The starting design is a 122-residue nanobody directed against an integrase from Gammaproteobacteria. All structures and effects here come from computational prediction, and real binding may differ. Residues are numbered sequentially along each chain, not by an antibody scheme.

Target sequence: MKPLLLEIHRITNGYARKGGKDNRAQQQRRMLAFGEFCIAQGAHSLGQVGGKHVIRYYRSEPMAELSDRTREAHYYALKQLWKLAEKQGCPPKPFTAERRQLPKQNR

Starting nanobody: QVQLVESGGGSVQAGGSLRLSCAASGSIQGFNFLGWYRQAPGKQRELVAAIIFAVDTNYADFVKGRFTISRDNAKNTVYLQMNSLKPEDTAVYYCKAAKQSKNIGGRDYSYWGQGTQVTVSS

A model of the two together, with the target as the first chain:
């Protein structure tokens, strides 16, 4: 059990239980997936997690294999994580023309 | 180093079923991508199904509803249940697993199996 994942669980469990059906529970699972990514990048707490981690997450190879709708759902989960962690602002938007990582012909 | 070994391929009649297995030589719990690709003769390799970040499942449009990807962490194995098979599903099927590099900005480590042939007859 990694400290960062425990921290995410602690601040998001109430949110995940109260939400509509599967949506908030699925958002929490996506927040934890992002947490795993950040651990591999050397983060030990949410205080060490920032916009650079979001950019790297969206540049990761698995992100390129997700549909646009699912990639967007990950982003909304991160927005909610920022809010619950009381971070300033929003996580950076995952796409610019220079960093497009969309699936090319993933059919 | 993780080795992936596919099994379960073979020949079946159209409408039949096959279950492909991809056994990993080590734990698959640290992998952020587990999936199946296929390549038919004269065609490019294409994604069939994947479990991504251990939370999302993605299926190619052509197989949605007929195939199901799953995993068994205790057996370090990924499965592809293939139902209602069609001749156009004939291909070599490859298992892929990837895990995140610990280097900042580094490429993920990707591992491929050698493939298993699936042949669907009319």
């Amino acid at each position: 059990m990694k400290p960062l994942l425990l921290e995410i669980h602690r601040i998001t469990n109430g949110y995940a239980r109260k939400g509509g059906k599967d949506n908030r529970a699925q958002q929490q699972r996506r927040m934890l997936a992002f947490g795993e990514f950040c651990i591999a990048q050397g983060a030990h707490s949410l205080g060490q997690v920032g916009g650079k981690h979001v950019i790297r997450y969206y540049r990761s190879e698995p992100m390129a294999e997700l549909s646009d709708r699912t990639r967007e759902a990950h982003y909304y989960a991160l927005k909610q994580l920022w809010k619950l962690a009381e971070k300033q602002g929003c996580p950076p938007k995952p796409f610019t023309a220079e960093r497009r990582q969309l699936p090319k012909q993933n059919r | 180093q993780v080795q992936l070994v596919e099994s379960g391929g073979g020949s079946v009649q159209a409408g039949g079923s096959l279950r492909l297995s991809c056994a990993a030589s080590g734990s698959i719990q640290g992998f952020n991508f587990l999936g199946w690709y296929r390549q038919a003769p004269g065609k490019q390799r294409e994604l069939v199904a994947a479990i991504i970040f251990a939370v999302d499942t993605n299926y190619a449009d052509f197989v949605k509803g007929r195939f199901t990807i799953s995993r068994d962490n205790a057996k370090n194995t990924v499965y592809l249940q293939m139902n209602s098979l069609k001749p156009e599903d004939t291909a070599v099927y490859y298992c892929k697993a990837a895990k995140q590099s610990k280097n900042i900005g580094g490429r993920d480590y990707s591992y491929w199996g050698q493939g298993t042939q699936v042949t669907v007859s009319s």

The nanobody sits on a largely helical surface. In CDR2, its Phe53 lies among the target's Ala33, Tyr57, Pro62, Met63 and Leu66, while its Asp56 forms a salt bridge with target Arg30 and a hydrogen bond with His74. CDR1 rests on the target's Pro62 and Glu65, and CDR3 reaches its Phe37, Ala40 and Arg56.

## Variant 1: positions 53 and 58

Changing the binder's Phe53 to Trp and Asn58 to Gln is expected to hurt. The pose shifts, and the larger ring leaves the target's Tyr57, Met63 and Leu66 for Glu36, Phe37 and Ala40. Gln58 hydrogen-bonds to target Arg30 in place of the Glu65 backbone. Either edit could be responsible.

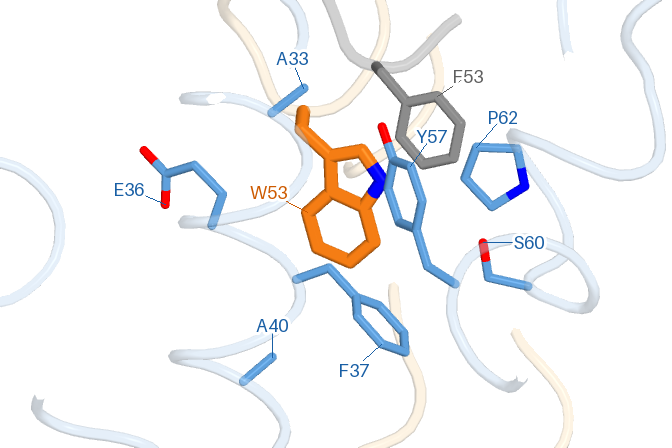
Phe53 to Trp near target Phe37, Tyr57 and Pro62, with the old side chain gray, the new one orange and target residues blue. Each close-up shows one of several predicted models, with close polar atoms joined by dashes; some don't hold up in repeat predictions, and the text doesn't count them.

## Variant 2: positions 33 and 53

Phe33 to Leu with Phe53 to Ala is predicted to diminish binding sharply. Both original rings touch the target's Pro62, and without them no reliable pose emerges. Aromatic rings stack well on proline, so that loss is a plausible cause.

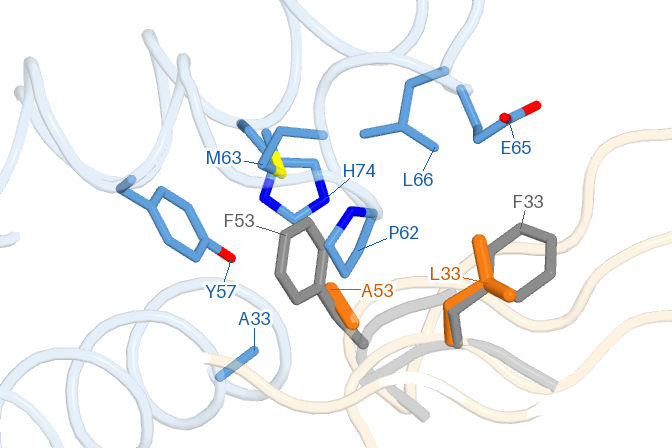
Phe33 to Leu and Phe53 to Ala, with target Tyr57, Pro62 and Glu65.

## Variant 3: position 58

Asn58 to Tyr leaves predicted binding essentially unchanged. The hydrogen bond to the target's Glu65 backbone gives way to contact with Leu66 and Thr70, apparently an even trade. The starting design remains the running best.

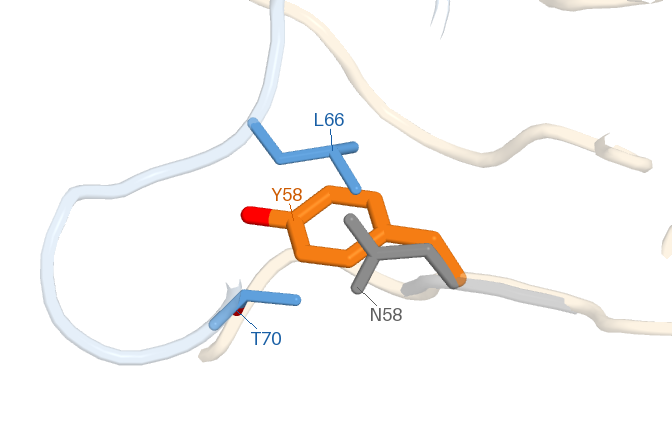
Asn58 to Tyr beside target Leu66 and Thr70, with the old binder overlaid on the new pose.

## Variant 4: positions 52 and 55

Together, Ile52 to Thr and Val55 to Ile are expected to hurt. The smaller, more polar Thr52 keeps the target's Leu66 but loses Pro62 and Glu65. Ile55 meets only target Arg29, as valine does, so its extra carbon seems to offer little compensation.

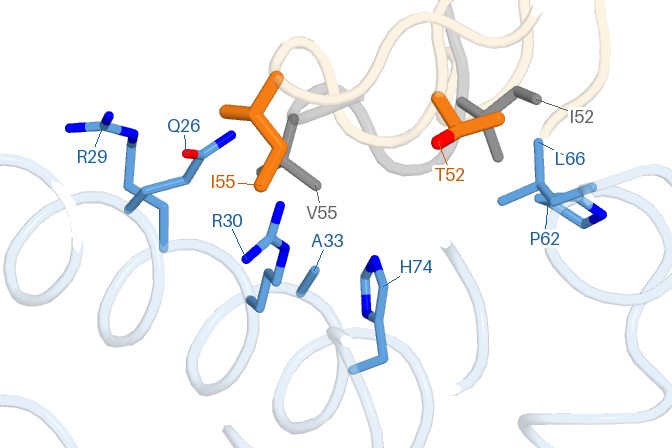
Ile52 to Thr and Val55 to Ile, with target Arg29, Pro62 and Leu66.

## Variant 5: positions 53 and 55

A large drop in binding is predicted for Phe53 to Leu with Val55 to Met. The binder cannot be placed with confidence. Leucine is hydrophobic but lacks a flat face, which may matter near the target's Tyr57 and Pro62, although Met55 could also contribute.

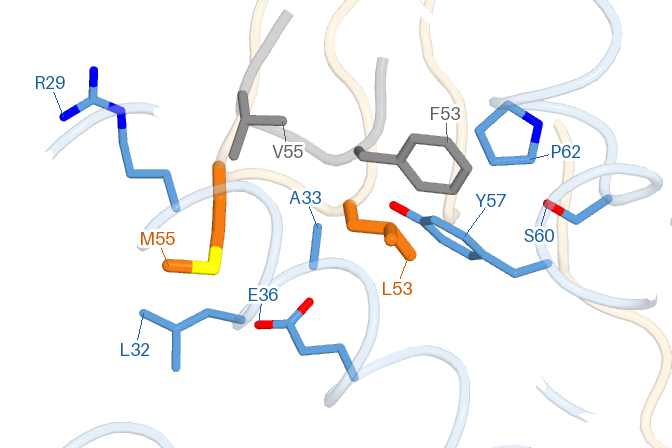
Phe53 to Leu and Val55 to Met, with target Arg29, Tyr57 and Pro62.

## Variant 6: positions 55 and 58

Val55 to His plus Asn58 to Ile is expected to hurt badly. These edits replace a nonpolar contact with the target's Arg29 and remove the hydrogen bond to its Glu65 backbone. With no dependable pose, contacts cannot explain the size of the drop.

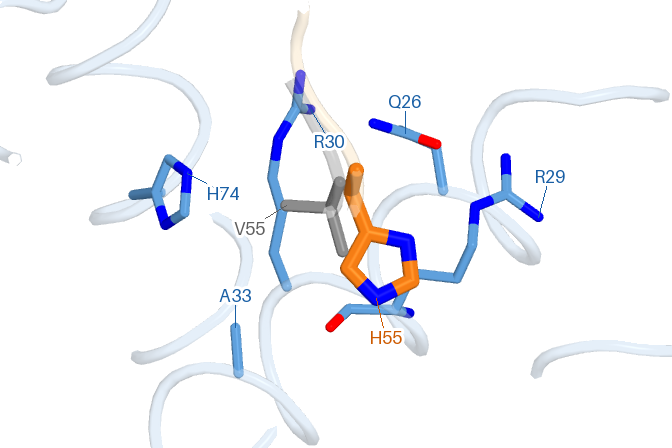
Val55 to His near target Arg29 and Arg30, with the variant overlaid on the earlier pose.

## Variant 7: position 55

Val55 to Phe is predicted to diminish binding. The ring retains the target's Arg29 and adds Leu32 and Glu36. However, the pose shifts, and binder Phe53 exchanges target Met63 and Leu66 for Glu36 and Phe37. The contacts do not clearly account for the decline.

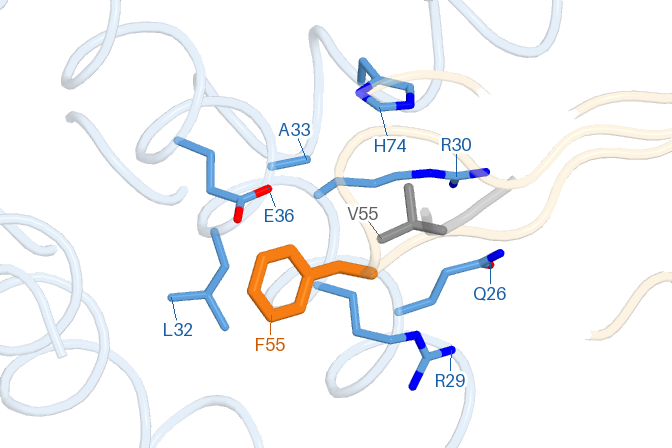
Val55 to Phe, with target Arg29, Leu32 and Glu36.

## Variant 8: positions 56 and 105

The pairing of Asp56 to Asn with Gly105 to Ile is expected to hurt. Neutral Asn56 loses the salt bridge to the target's Arg30 and only grazes Arg29, Arg30 and His74 in a shifted pose. Position 105 has no consistent target contact either way, but an effect on loop shape is possible.

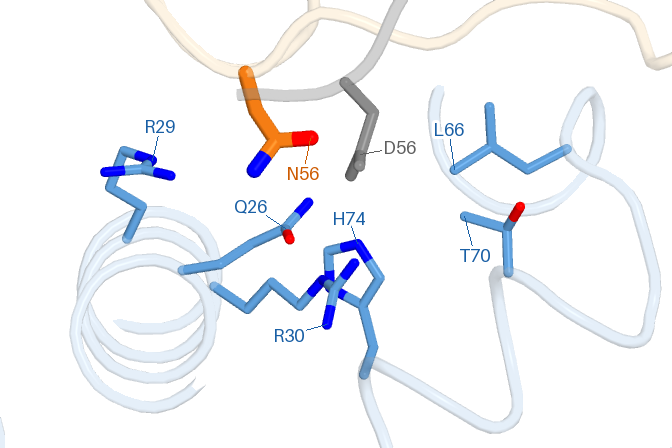
Asp56 to Asn, with target Arg29, Arg30 and His74.

## Variant 9: positions 100 and 104

In CDR3, Gln100 to Leu and Ile104 to Thr are jointly predicted to diminish binding. Leu100 still touches the target's Phe37 but cannot hydrogen-bond to its backbone, and it loses Ala40. Thr104 gives up the contact with target Arg56. Both edits appear to loosen the loop's hold.

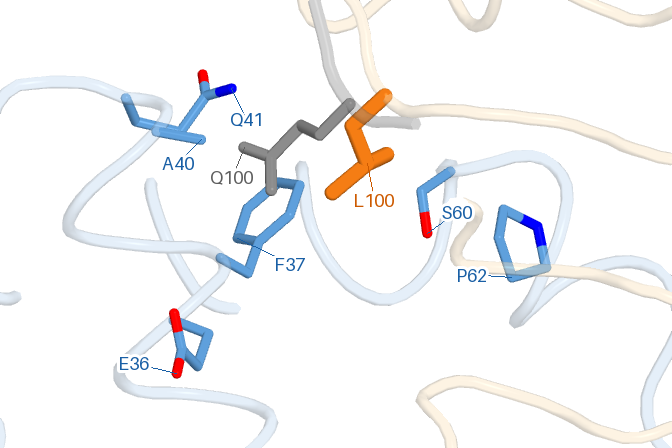
Gln100 to Leu, with target Phe37 and Ala40.

## Variant 10: position 56

Asp56 to Thr is expected to hurt. The pose moves, and threonine only brushes the target's Arg30, Ala33 and His74. The likely cost is losing the salt bridge and hydrogen bond with nothing firm in their place.

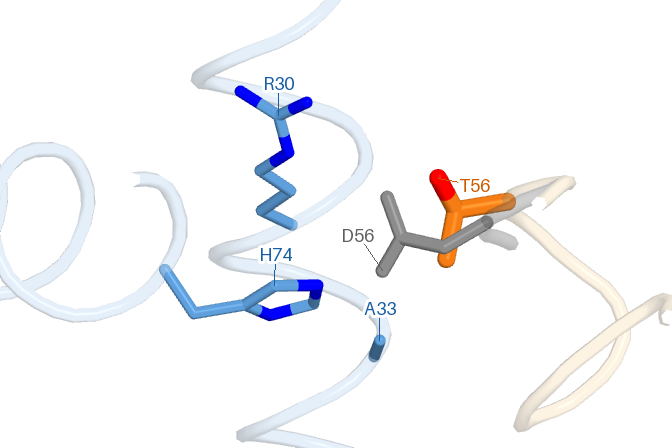
Asp56 to Thr near target Arg30, Ala33 and His74, with the old binder overlaid on the new pose.

## Variant 11: position 56

With Asp56 to Val, predicted binding stays about level. Valine also forfeits the polar interactions, but in a shifted pose it settles against the target's Arg29 and Arg30. Nonpolar contact with these arginines may substitute for the charge pair. The running best is unchanged.

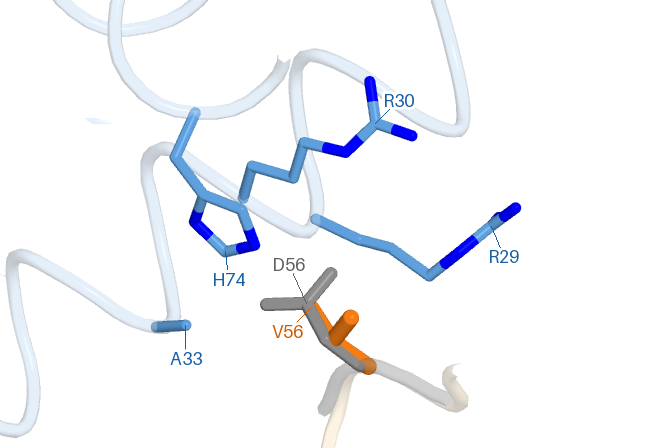
Asp56 to Val near target Arg29 and Arg30, with the old binder overlaid on the new pose.

## Variant 12: positions 101 and 108

Binding is predicted to diminish with Ser101 to Thr and Asp108 to Glu. Position 101 stays at the fringe, near the target's Ala40, and position 108 still puts a negative charge close to target Glu61. The contacts change too little to explain the result.

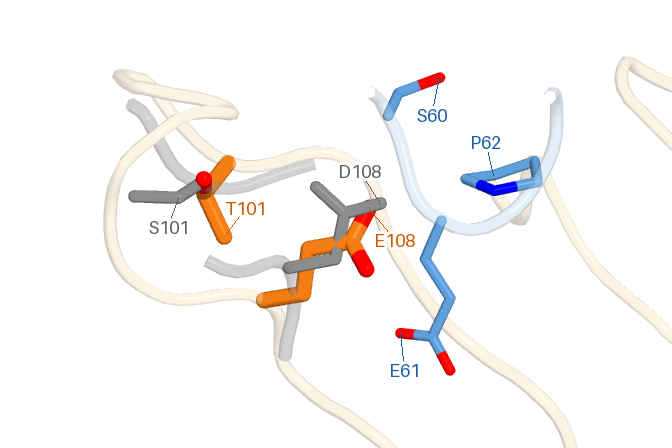
Ser101 to Thr and Asp108 to Glu, with target Ser60, Glu61 and Pro62.

## Variant 13: position 58

On its own, Asn58 to Ile is expected to hurt. The pose shifts, and isoleucine trades the hydrogen bond to the target's Glu65 backbone for contact with Leu66 and Thr70. Tyrosine makes the same trade without penalty, so side-chain shape may matter more than the lost bond.

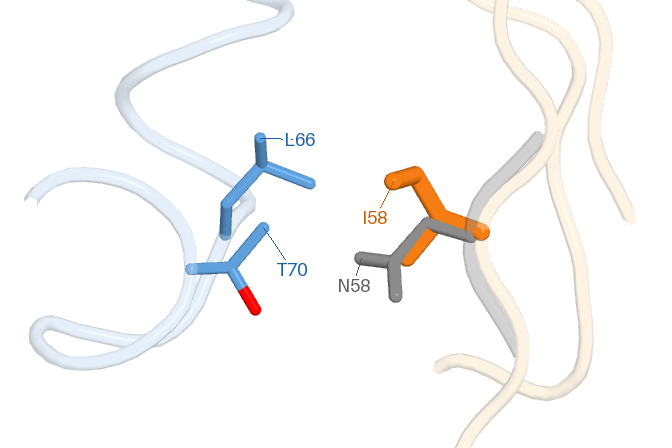
Asn58 to Ile beside target Leu66 and Thr70, with the old binder overlaid on the new pose.

## Variant 14: positions 32 and 55

Asn32 to Ala with Val55 to Phe is predicted to boost binding, and both edits enter the running best. Ala32 largely withdraws from the target's Pro62. In the shifted pose, Phe55 reaches target Leu5 and Ala33 as well as Arg29, Leu32 and Glu36.

Because Phe55 alone is unfavorable, Ala32 makes the difference in this pairing, perhaps by giving the binder room to seat the ring more fully. Binder Tyr37 also hydrogen-bonds to target Glu65, but it does so in several poorer variants too.

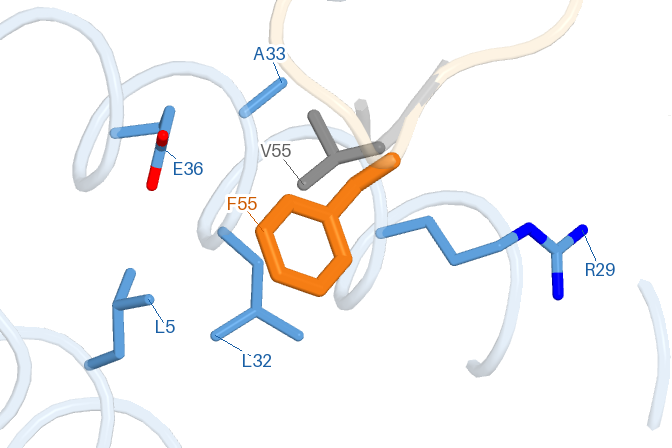
Val55 to Phe among target Leu5, Arg29, Leu32, Ala33 and Glu36, with the old binder overlaid on the new pose.

## Variant 15: position 98

Added to this running best, Ala98 to Ile is expected to help and is carried forward. Alanine makes no lasting target contact, whereas isoleucine reaches the target's Glu61 and Pro62, probably filling unused space. Elsewhere, binder Asn58 gains a hydrogen bond to target Arg30, and binder Asp61 a salt bridge with target Arg69.

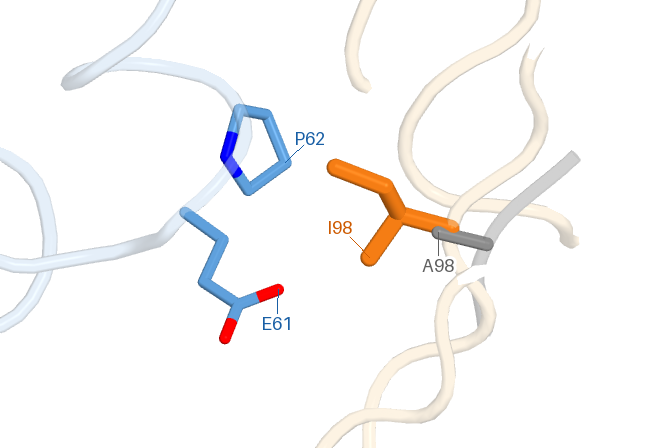
Ala98 to Ile, with target Glu61 and Pro62.

## Variant 16: positions 53 and 56

Phe53 to Leu combined with Asp56 to Arg is predicted to diminish binding severely. No credible pose is found. The edits remove the ring beside the target's Tyr57 and Pro62 and put a positive charge where aspartate pairs with its Arg30. Lost packing and repulsion are both plausible, and neither edit is kept.

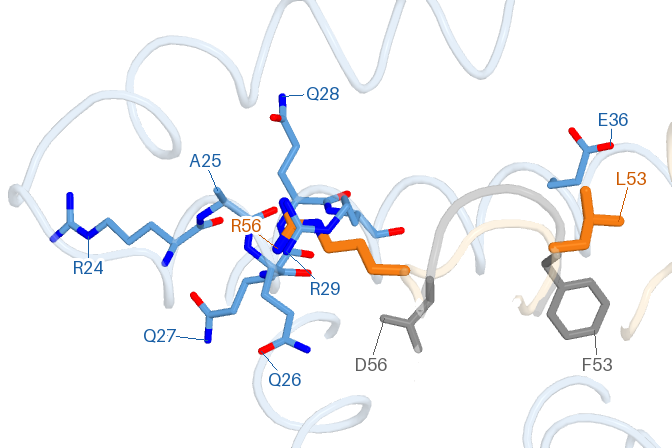
Phe53 to Leu and Asp56 to Arg, with target Arg24 through Arg29 and Glu36, the variant overlaid on the earlier pose.

## Variant 17: positions 53 and 58

Phe53 to Tyr and Asn58 to Pro are together expected to help, and both join the running best. Tyr53 preserves the ring's contacts with the target's Ala33, Glu36, Phe37, Tyr57 and Pro62 and adds a hydrogen bond to Ser60. Pro58 loses the bond to target Arg30 but stays against Leu66 and may stiffen the backbone. Neither edit is tested alone.

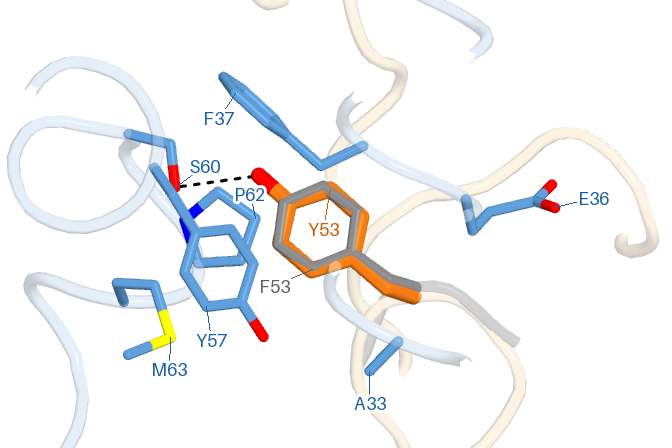
Phe53 to Tyr, with target Phe37, Tyr57, Ser60 and Pro62.

## The resulting design

Variant 17 is the best overall, with a confidently modelled interface and predicted binding far better than at the start. It carries Asn32 to Ala, Phe53 to Tyr, Val55 to Phe, Asn58 to Pro and Ala98 to Ile.

Final nanobody: QVQLVESGGGSVQAGGSLRLSCAASGSIQGFAFLGWYRQAPGKQRELVAAIIYAFDTPYADFVKGRFTISRDNAKNTVYLQMNSLKPEDTAVYYCKAIKQSKNIGGRDYSYWGQGTQVTVSS

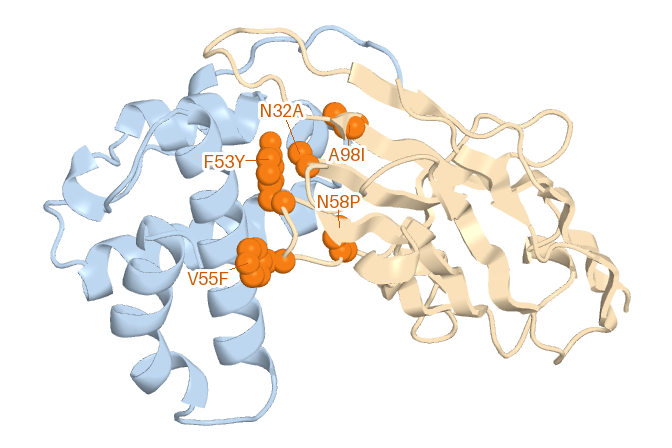
The final complex, with the target pale blue, the binder pale orange and the changed side chains as orange spheres.

## What this target wants from a binder

The predictions favor nonpolar packing centered on the target's Pro62 and the helix bearing Leu32 and Ala33. Binder position 53 suits Phe or Tyr, the latter reaching target Ser60. Phe at 55 is favored when paired with Ala at 32. Binder Phe33 and Ile98 cover target Pro62, while Ile52 and Pro58 meet Leu66.

Polar contacts border this core. Binder Asp56 pairs with target Arg30 and His74, although valine does about as well in the starting design. Binder Tyr37 and Lys96 engage target Glu65, and binder Asp61 engages target Arg69.

The predictions disfavor Thr at 56 and Ile at 58. Trp at 53 and Asn or Arg at 56 also fare poorly, though only in paired edits. Above all, they favor keeping a ring at 53, since every variant with Ala or Leu there lacks a reliable pose.